# Substitutions in a minibinder against an archaeal YopX domain protein

The target is a YopX protein domain-containing protein from an archaeon. Its site consists mostly of strands and loops, where aromatic side chains lie among charged ones.

Target sequence: MNIIIKEIFKRSYDPVTEAVYNYTILAQVECGKQIEIFDYQGYNLRRYIGKKIKCLLFTWIKEDPPGFLLKGVYIGKYEKNEDWTQPEGESNLSNYYAIQTSDGIFLINKRSVEKYNLKNGKKVIFYTDRIDLFSWLPI

The binder has 75 residues and meets the site through helices 2 and 3.

Starting binder sequence: MPRKLSPEEKAIYRRLDRLLKRAADRPPDARASARSPETLARLNASFKAELRSYSLEQQRDFVERELPRLERFLR

Folding the sequences together gives this model.
């Protein structure tokens, strides 16, 4: 999906040495909504503040509120359609599954597919409390 | 509100403590100042606080994806 990066904050870091492990991104999605994205990889996209990027997002399913509400369709195993920046420690995107929303694709893990017995084409309406930046590309 | 740590949280805390002890016990080098006991203690406390907000599935994901990266970061 395409996002505009609005702000980036240090999340896990040492204020004395300024060593930063990861970041929080405030981003605007195409529909105009603002979302919080966890840069758990520590890509550090501060040079892209105010700019549009392509991103591949990952999330978890919550049964109950509170959280961000997502609506989409489970489409099965994720099939790579871009030359995404390789995430550190991730060897294969075939371990991930996709929910197609109006804003784009959200990745989920196999455990989520099994827990909710998701079948290809099933409508999914759920809450999430965390959205992770799995990978990205410049535009 | 003090809540007891789950067995899985205790196991993660123990792994963090071991990781940070190894980083602190390394021979001095050009990065030794970034690995000070005070720096490592602050990072440890930060990760433990975050883990308390995680679901069980997020705690498992932390062990699988974030801990190995943290170990490499501390090298």
């Amino acid at each position: 999906m395409n996002i505009i990066i609005k702000e980036i904050f240090k999340r896990s870091y040492d204020p004395v040495t300024e060593a930063v492990y990861n970041y929080t991104i405030l981003a605007q999605v195409e529909c105009g909504k603002q979302i919080e994205i966890f840069d758990y990889q520590g890509y550090n996209l501060r040079r892209y503040i105010g700019k549009k990027i392509k991103c591949l997002l990952f999330t978890w399913i919550k049964e109950d509120p509170p959280g961000f509400l997502l609506k989409g369709v489970y489409i099965g195993k994720y099939e790579k359609n871009e030359d995404w920046t390789q995430p550190e420690g991730e060897s294969n995107l075939s371990n991930y599954y996709a929910i197609q929303t109006s804003d784009g694709i959200f990745l989920i893990n196999k455990r989520s597919v099994e827990k909710y017995n998701l079948k290809n084409g099933k409508k999914v309406i759920f809450y999430t409390d965390r959205i992770d930046l799995f990978s990205w590309l410049p535009i | 509100m003090p809540r007891k740590l789950s067995p899985e949280e205790k196991a993660i805390y123990r792994r963090l403590d071991r990781l940070l002890k190894r980083a602190a016990d390394r021979p001095p080098d050009a990065r030794a100042s970034a690995r000070s006991p005070e720096t490592l203690a602050r990072l440890n406390a930060s990760f433990k606080a975050e883990l308390r907000s995680y679901s069980l599935e997020q705690q498992r994901d932390f062990v699988e994806r974030e801990l190995p990266r943290l170990e490499r970061f501390l090298r």

All structures and outcomes here are computed predictions, untested by experiment. Each trial alters the best design so far, called the reference, and is judged against it. Substitutions are always in the binder.

## Trial 1: L43W+E50N+E64Q

In helix 2, L43 rests on target Y13, while E50 pairs with target R11 and hydrogen-bonds to S12. E64, in helix 3, has no steady partner. On this prediction, the substitutions would leave binding about the same, and the reference stands.

W43 reaches target A19 and Y21 as well, N50 loses the salt bridge, and Q64 grazes target G89. Gains and losses may cancel.

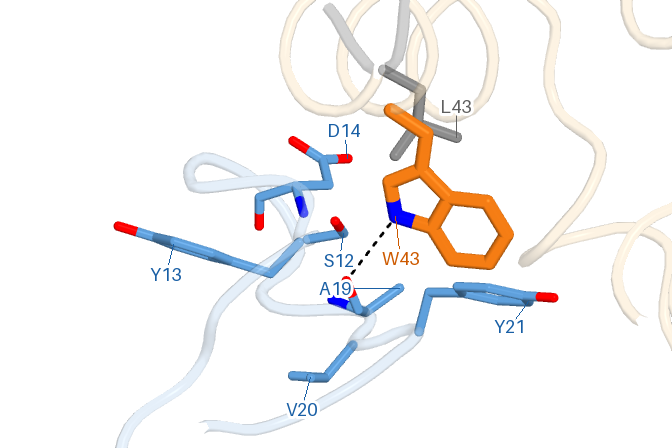
L43W, with the old side chain gray, the new one orange, and target residues including Y13, A19 and Y21 blue. Throughout, dashed lines are the polar contacts of just the one model drawn; the text goes by what most predictions agree on, which may be fewer bonds.

## Trial 2: R65E

R65, in helix 3, packs against and hydrogen-bonds to target Y40, and forms salt bridges with target E90 and D132. With R65E in place, the binder is predicted to fall far short of the reference.

The variant has no reliable placement. A negative charge facing two acidic residues is a plausible cause.

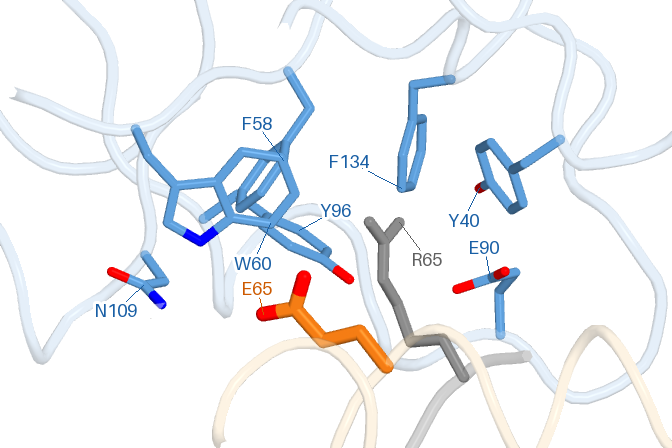
R65E near target Y40, W60 and E90.

## Trial 3: E64D

This substitution shortens an acidic side chain that has no lasting target contact. The computed result is essentially no change from the reference, which is retained.

D64 also finds no partner, which probably explains the indifference.

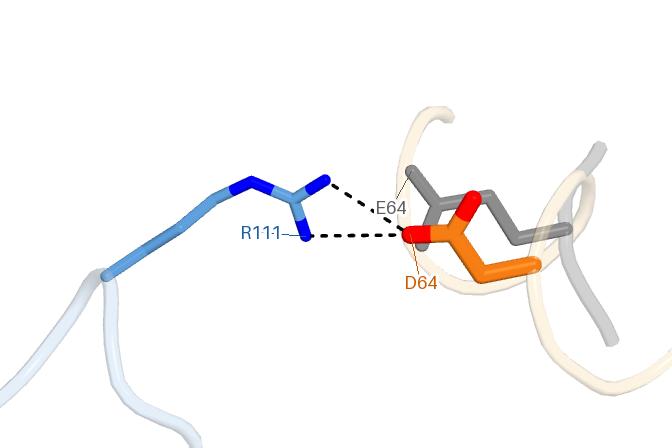
E64D beside target R111.

## Trial 4: E66Q

E66, in helix 3, forms a salt bridge with target R130, and its backbone hydrogen-bonds to target Y21. E66Q is predicted to strengthen binding, and it enters the reference.

Q66 keeps the backbone bond and trades the salt bridge for packing against target F38 and Y40. Binder E50 loses its bond to target S12. A neutral amide may suit this aromatic patch because it costs less to remove from water than a carboxylate.

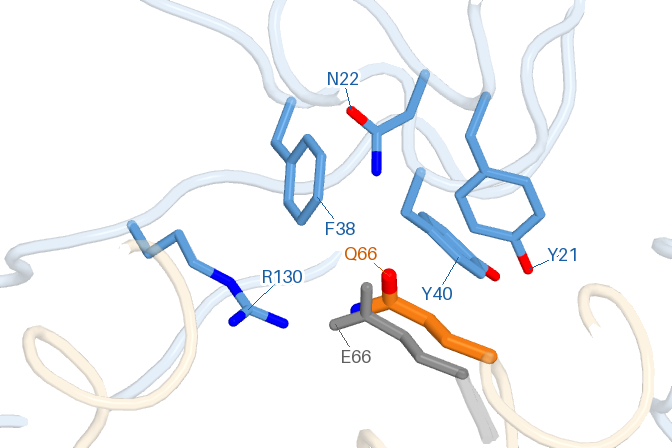
E66Q among target Y21, F38, Y40 and R130.

## Trial 5: R65M

Methionine replaces the arginine that engages target Y40, E90 and D132. So altered, the modelled binder underperforms the reference.

M65 only brushes target S91 and Y96, although binder E50 regains its bond to target S12. A long nonpolar chain apparently does not make up for the lost polar contacts in this setting.

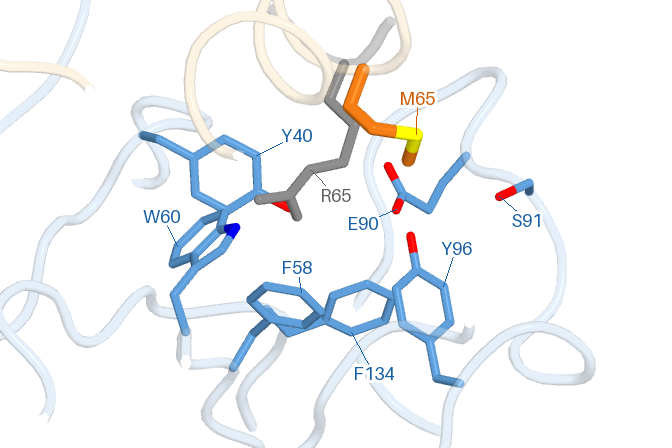
R65M with target Y40, E90, S91 and Y96.

## Trial 6: Y54E

Y54, in the loop before helix 3, lightly contacts target F38 and R130. The prediction for Y54E is a regression from the reference.

E54 does form a salt bridge with target R130. Losing the ring, or placing a charge near target F38, may cost more than the pair returns.

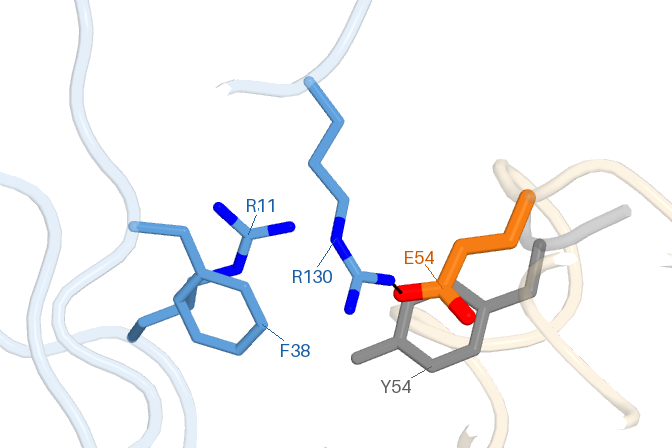
Y54E near target R11, F38 and R130.

## Trial 7: L43N

A polar amide replaces the leucine lying against target Y13. On this prediction, L43N would make binding much weaker.

No dependable complex emerges. Asparagine is close to leucine in size, so the likely loss is hydrophobic contact with the tyrosine.

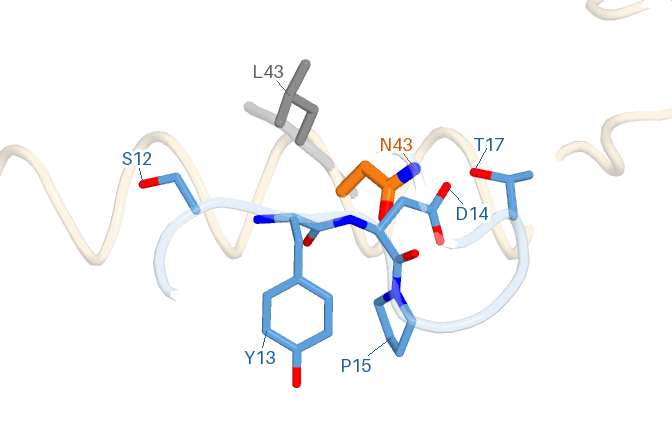
L43N laid onto the earlier design's pose, near target S12, Y13 and D14.

## Trial 8: Q58I+D61N+Q66Y

In helix 3, Q58 and D61 both lie against target W60, with polar links to target D129 and R130 respectively. Q66 contacts target Y21, F38 and Y40. With all three replaced, the binder is expected to perform far below the reference.

Its position on the target becomes uncertain, and no single substitution can be blamed.

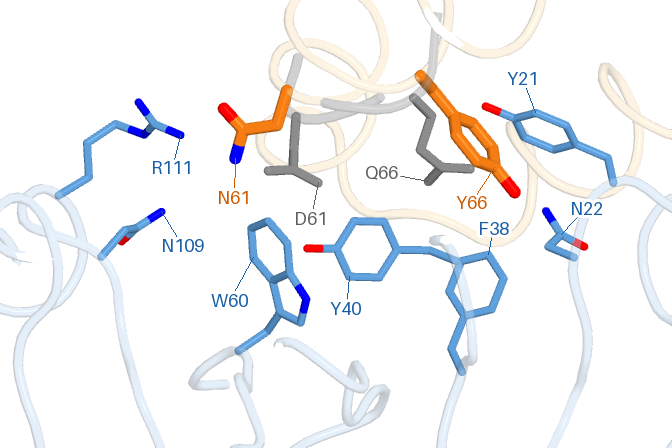
Q66Y and D61N laid onto the earlier design's pose, with target Y21, F38, Y40 and W60.

## Trial 9: E50D+Q66L+R69K

E50 pairs with target R11, and Q66 sits against target F38 and Y40. R69, in helix 3, hydrogen-bonds to the target backbone at Y21 and Q41 and pairs with E88. The computed result is a large regression from the reference.

No trustworthy arrangement is found. Two substitutions keep their charge but shorten their reach, which could matter, though their effects cannot be separated from that of Q66L.

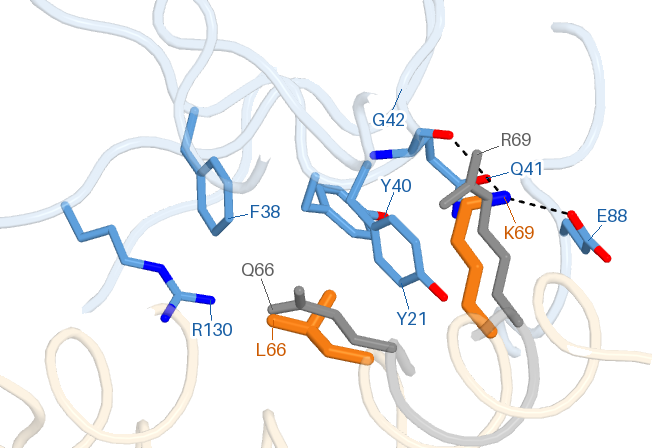
R69K and Q66L with target Y21, Y40, Q41 and E88.

## Trial 10: Q58M

Q58 leans on target W60 and hydrogen-bonds to target D129. Q58M is predicted to weaken binding greatly.

The binder cannot be placed with confidence. Methionine offers similar length but cannot donate a side-chain hydrogen bond, which suggests that the link to D129 matters.

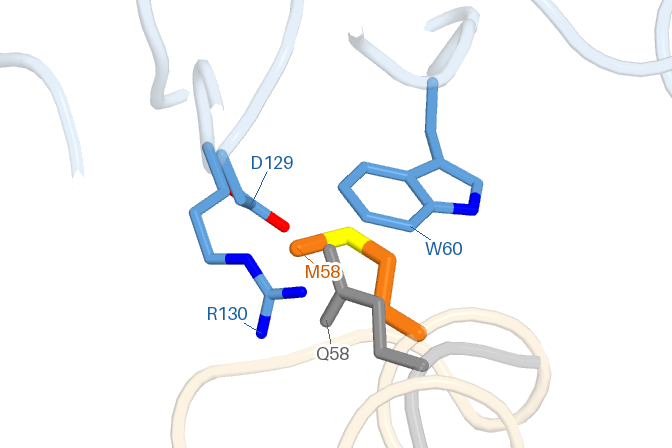
Q58M beside target W60, D129 and R130.

## Trial 11: D61P

D61 touches target W60 and pairs with R130, close to the like charge of target D132. Carrying D61P, the modelled binder trails the reference by a wide margin.

The complex is poorly defined. Proline lacks a backbone amide hydrogen and may distort helix 3, besides removing the salt bridge.

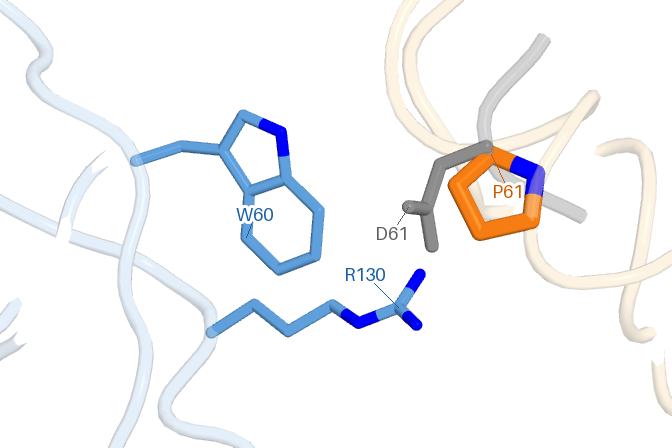
D61P beside target W60 and R130.

## Trial 12: R35F

R35, in the loop before helix 2, makes no persistent target contact. The prediction for R35F is a large improvement, and this design becomes the reference.

F35 settles against target A19, probably extending the hydrophobic interface. The gain comes even though binder E57 leaves target W60 and binder Q66 loses its contacts with target Y21 and F38.

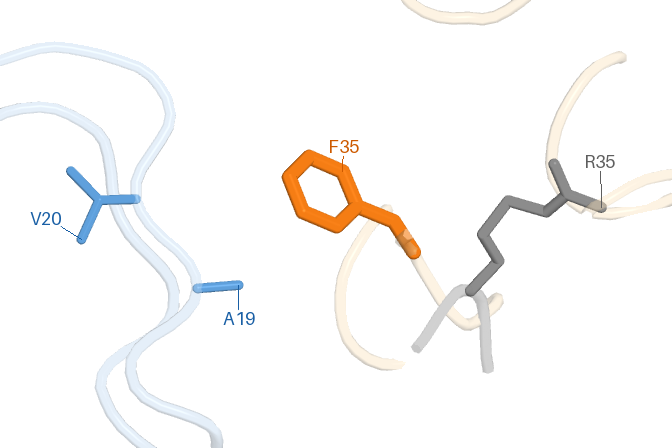
R35F beside target A19 and V20.

## Trial 13: S46H+Q58D+R65N

S46, in helix 2, skims the target strand from R11 to Y13. Q58 engages target W60 and D129, and R65 engages target Y40, E90 and D132. As computed, the combination would make binding far weaker.

New contacts cannot be assigned reliably. D58 could repel target D129, but the trial does not isolate that effect.

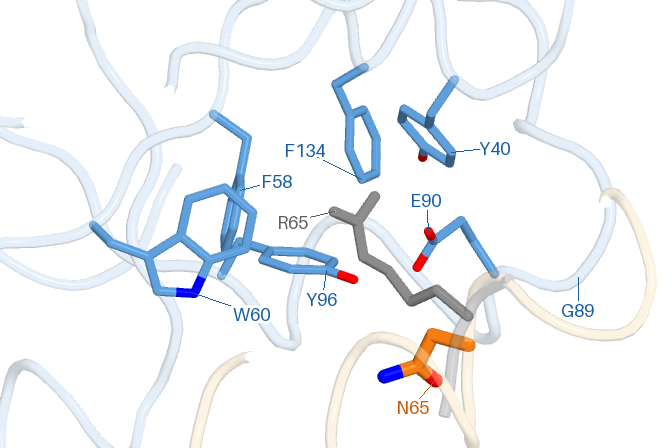
R65N laid onto the earlier design's pose, near target Y40, E90 and Y96.

## Trial 14: F47I

F47, in helix 2, lies against target S12 and Y21. With F47I in place, the binder roughly matches the reference in predicted binding, so the substitution is set aside.

I47 keeps the Y21 contact. Binder S46 engages target S12 and the Y13 backbone, and binder L43 reaches target D14, while binder D61 loses its pairing with target R130. Neighbouring residues seem to compensate for the missing ring.

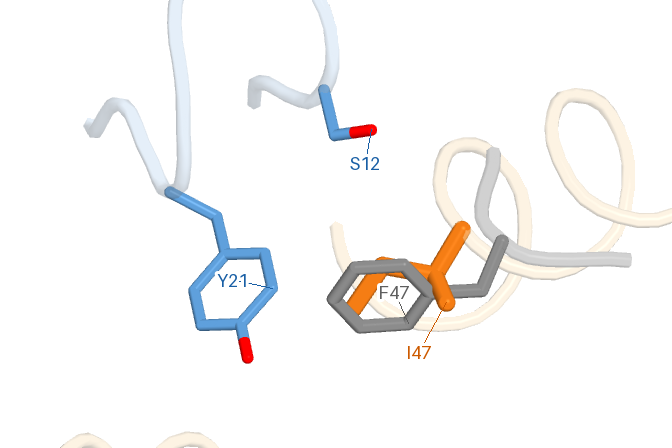
F47I with target S12 and Y21.

## Trial 15: R65Q

A neutral amide replaces the arginine bonded to target Y40, E90 and D132. The modelled outcome is a steep regression from the reference.

Q65 retains only packing against Y40. Elsewhere some packing is gained, but binder Y54 loses a hydrogen bond to target R130. The missing polar contacts probably account for the decline in this background.

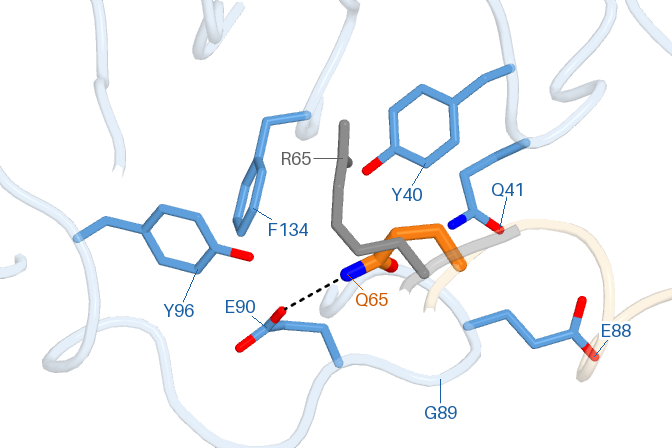
R65Q near target Y40, E90 and Y96.

## Trial 16: T39K+Q58Y+L70F

T39, in helix 2, hydrogen-bonds to target D14. In helix 3, Q58 meets target W60 and D129, and L70 meets target Y21. These substitutions are expected to weaken binding sharply.

No convincing binding mode remains. All three side chains grow, so crowding is possible, but their separate effects are unknown.

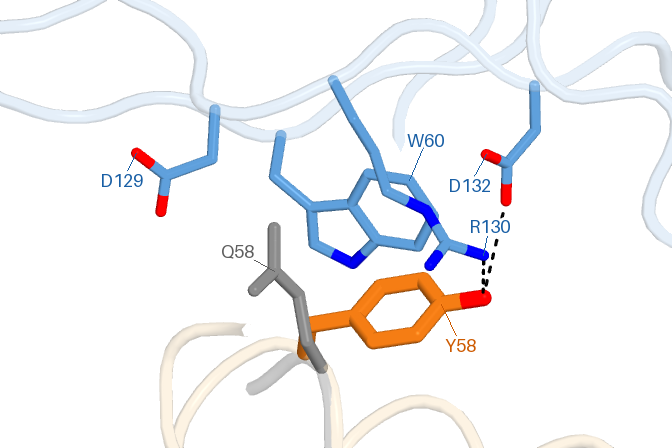
Q58Y with target W60, D129, R130 and D132.

## Trial 17: L43F

An aromatic ring replaces the leucine resting on target Y13. With L43F, the binder is predicted to underperform the reference.

F43 touches target Y13, D14, A19 and Y21, and binder R69 gains contacts with target Y21. These added contacts do not explain the decline.

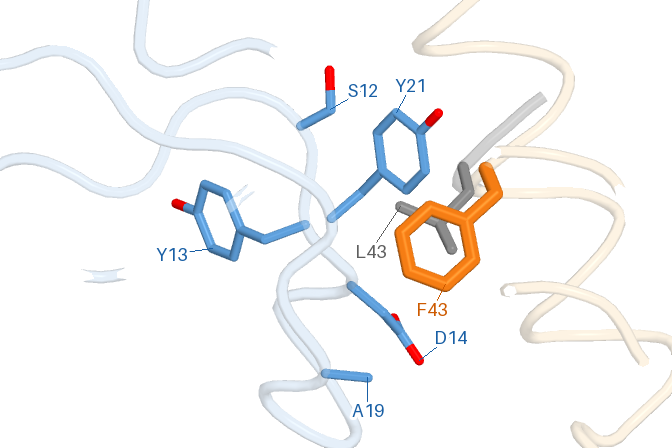
L43F among target Y13, D14, A19 and Y21.

## Trial 18: R65K

Lysine preserves the charge of the arginine that meets target Y40, E90 and D132. The computed outcome is a step back from the reference.

K65 keeps the packing and the E90 salt bridge, but loses the Y40 hydrogen bond and the D132 pairing. Binder E64 also loses a salt bridge to target R111, despite gains elsewhere at target Y21 and W60. A single amine seemingly cannot serve as many partners as a branched guanidinium group.

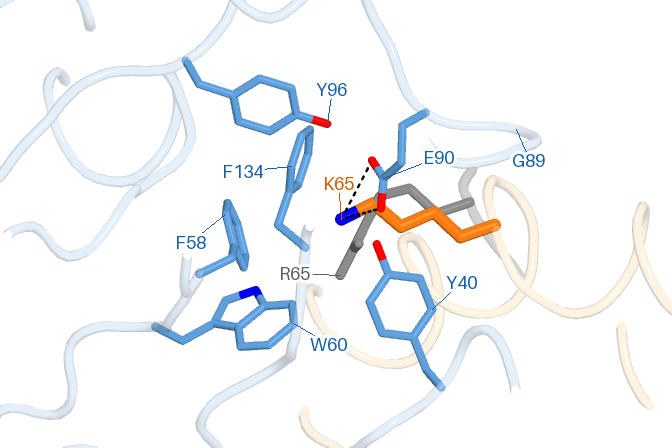
R65K near target Y40, E90 and Y96.

## Trial 19: L20F+F47I+R65Q

L20, in helix 1, has no steady target contact. F47 touches target S12 and Y21, and R65 engages target Y40, E90 and D132. On this prediction, the three together would make binding stronger, and all enter the reference.

F20 also has no target partner, I47 rests on target Y21, and Q65 merely grazes target Y96. Binder L43 gains target D14 and A19, and binder S46 gains target S12. Binder Y54 and D61 lose their bonds to target R130, but D61 also escapes the like charge of target D132.

Alone, F47I is neutral and R65Q strongly unfavourable, so the predicted effects depend on context. F20 might adjust the binder's internal packing, but no trial isolates it, and the contacts do not settle the reason.

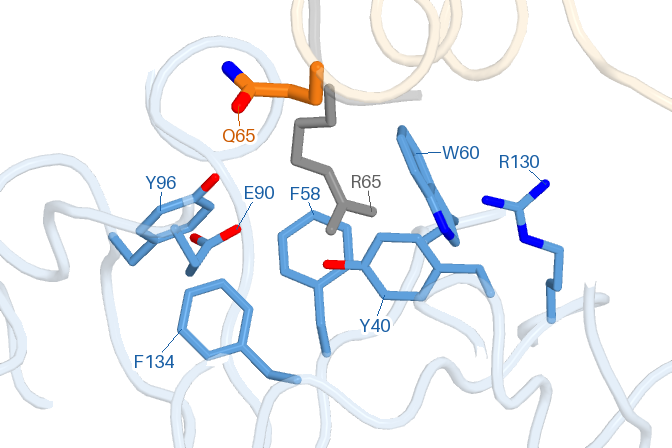
R65Q with target Y40, W60, Y96 and R130.

## The final design

The best design carries L20F+R35F+F47I+R65Q+E66Q. It is predicted to bind far better than the starting design, with a confidently modelled interface.

Final binder sequence: MPRKLSPEEKAIYRRLDRLFKRAADRPPDARASAFSPETLARLNASIKAELRSYSLEQQRDFVEQQLPRLERFLR

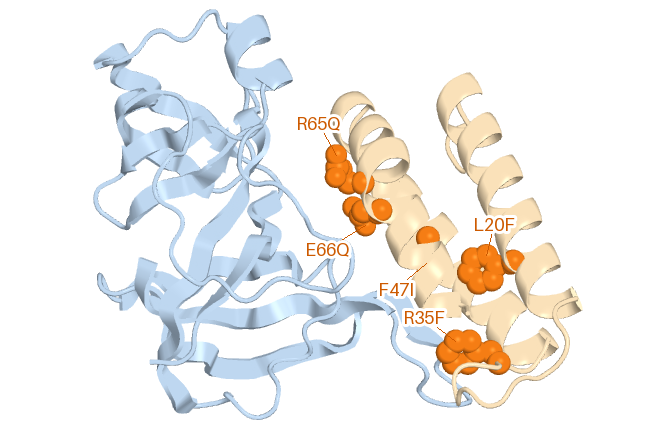
The final complex, with the target pale blue, the binder pale orange, and side chains that differ from the start as orange spheres.

## What this target wants from a binder

The predictions favour hydrophobic cover over target Y13, A19 and Y21, supplied by binder F35, L43, I47, L70 and F73. Phenylalanine at 35 gives the clearest single gain. Position 43 prefers leucine to asparagine or phenylalanine, while position 47 accepts isoleucine or phenylalanine.

Along helix 3, they favour glutamine at 58, against target W60 and D129, and glutamine over glutamate at 66, beside target Y40. Polar contacts complete the final interface: binder T39 and R42 with target D14, binder E50 with target R11, binder E64 with target R111, and binder R69 with target Y21 and Q41.

The predictions disfavour methionine at 58, proline at 61 and glutamate at 54. At 65, arginine beats every replacement tried alone, and glutamine succeeds only alongside L20F+F47I, so those three substitutions are best treated as a set.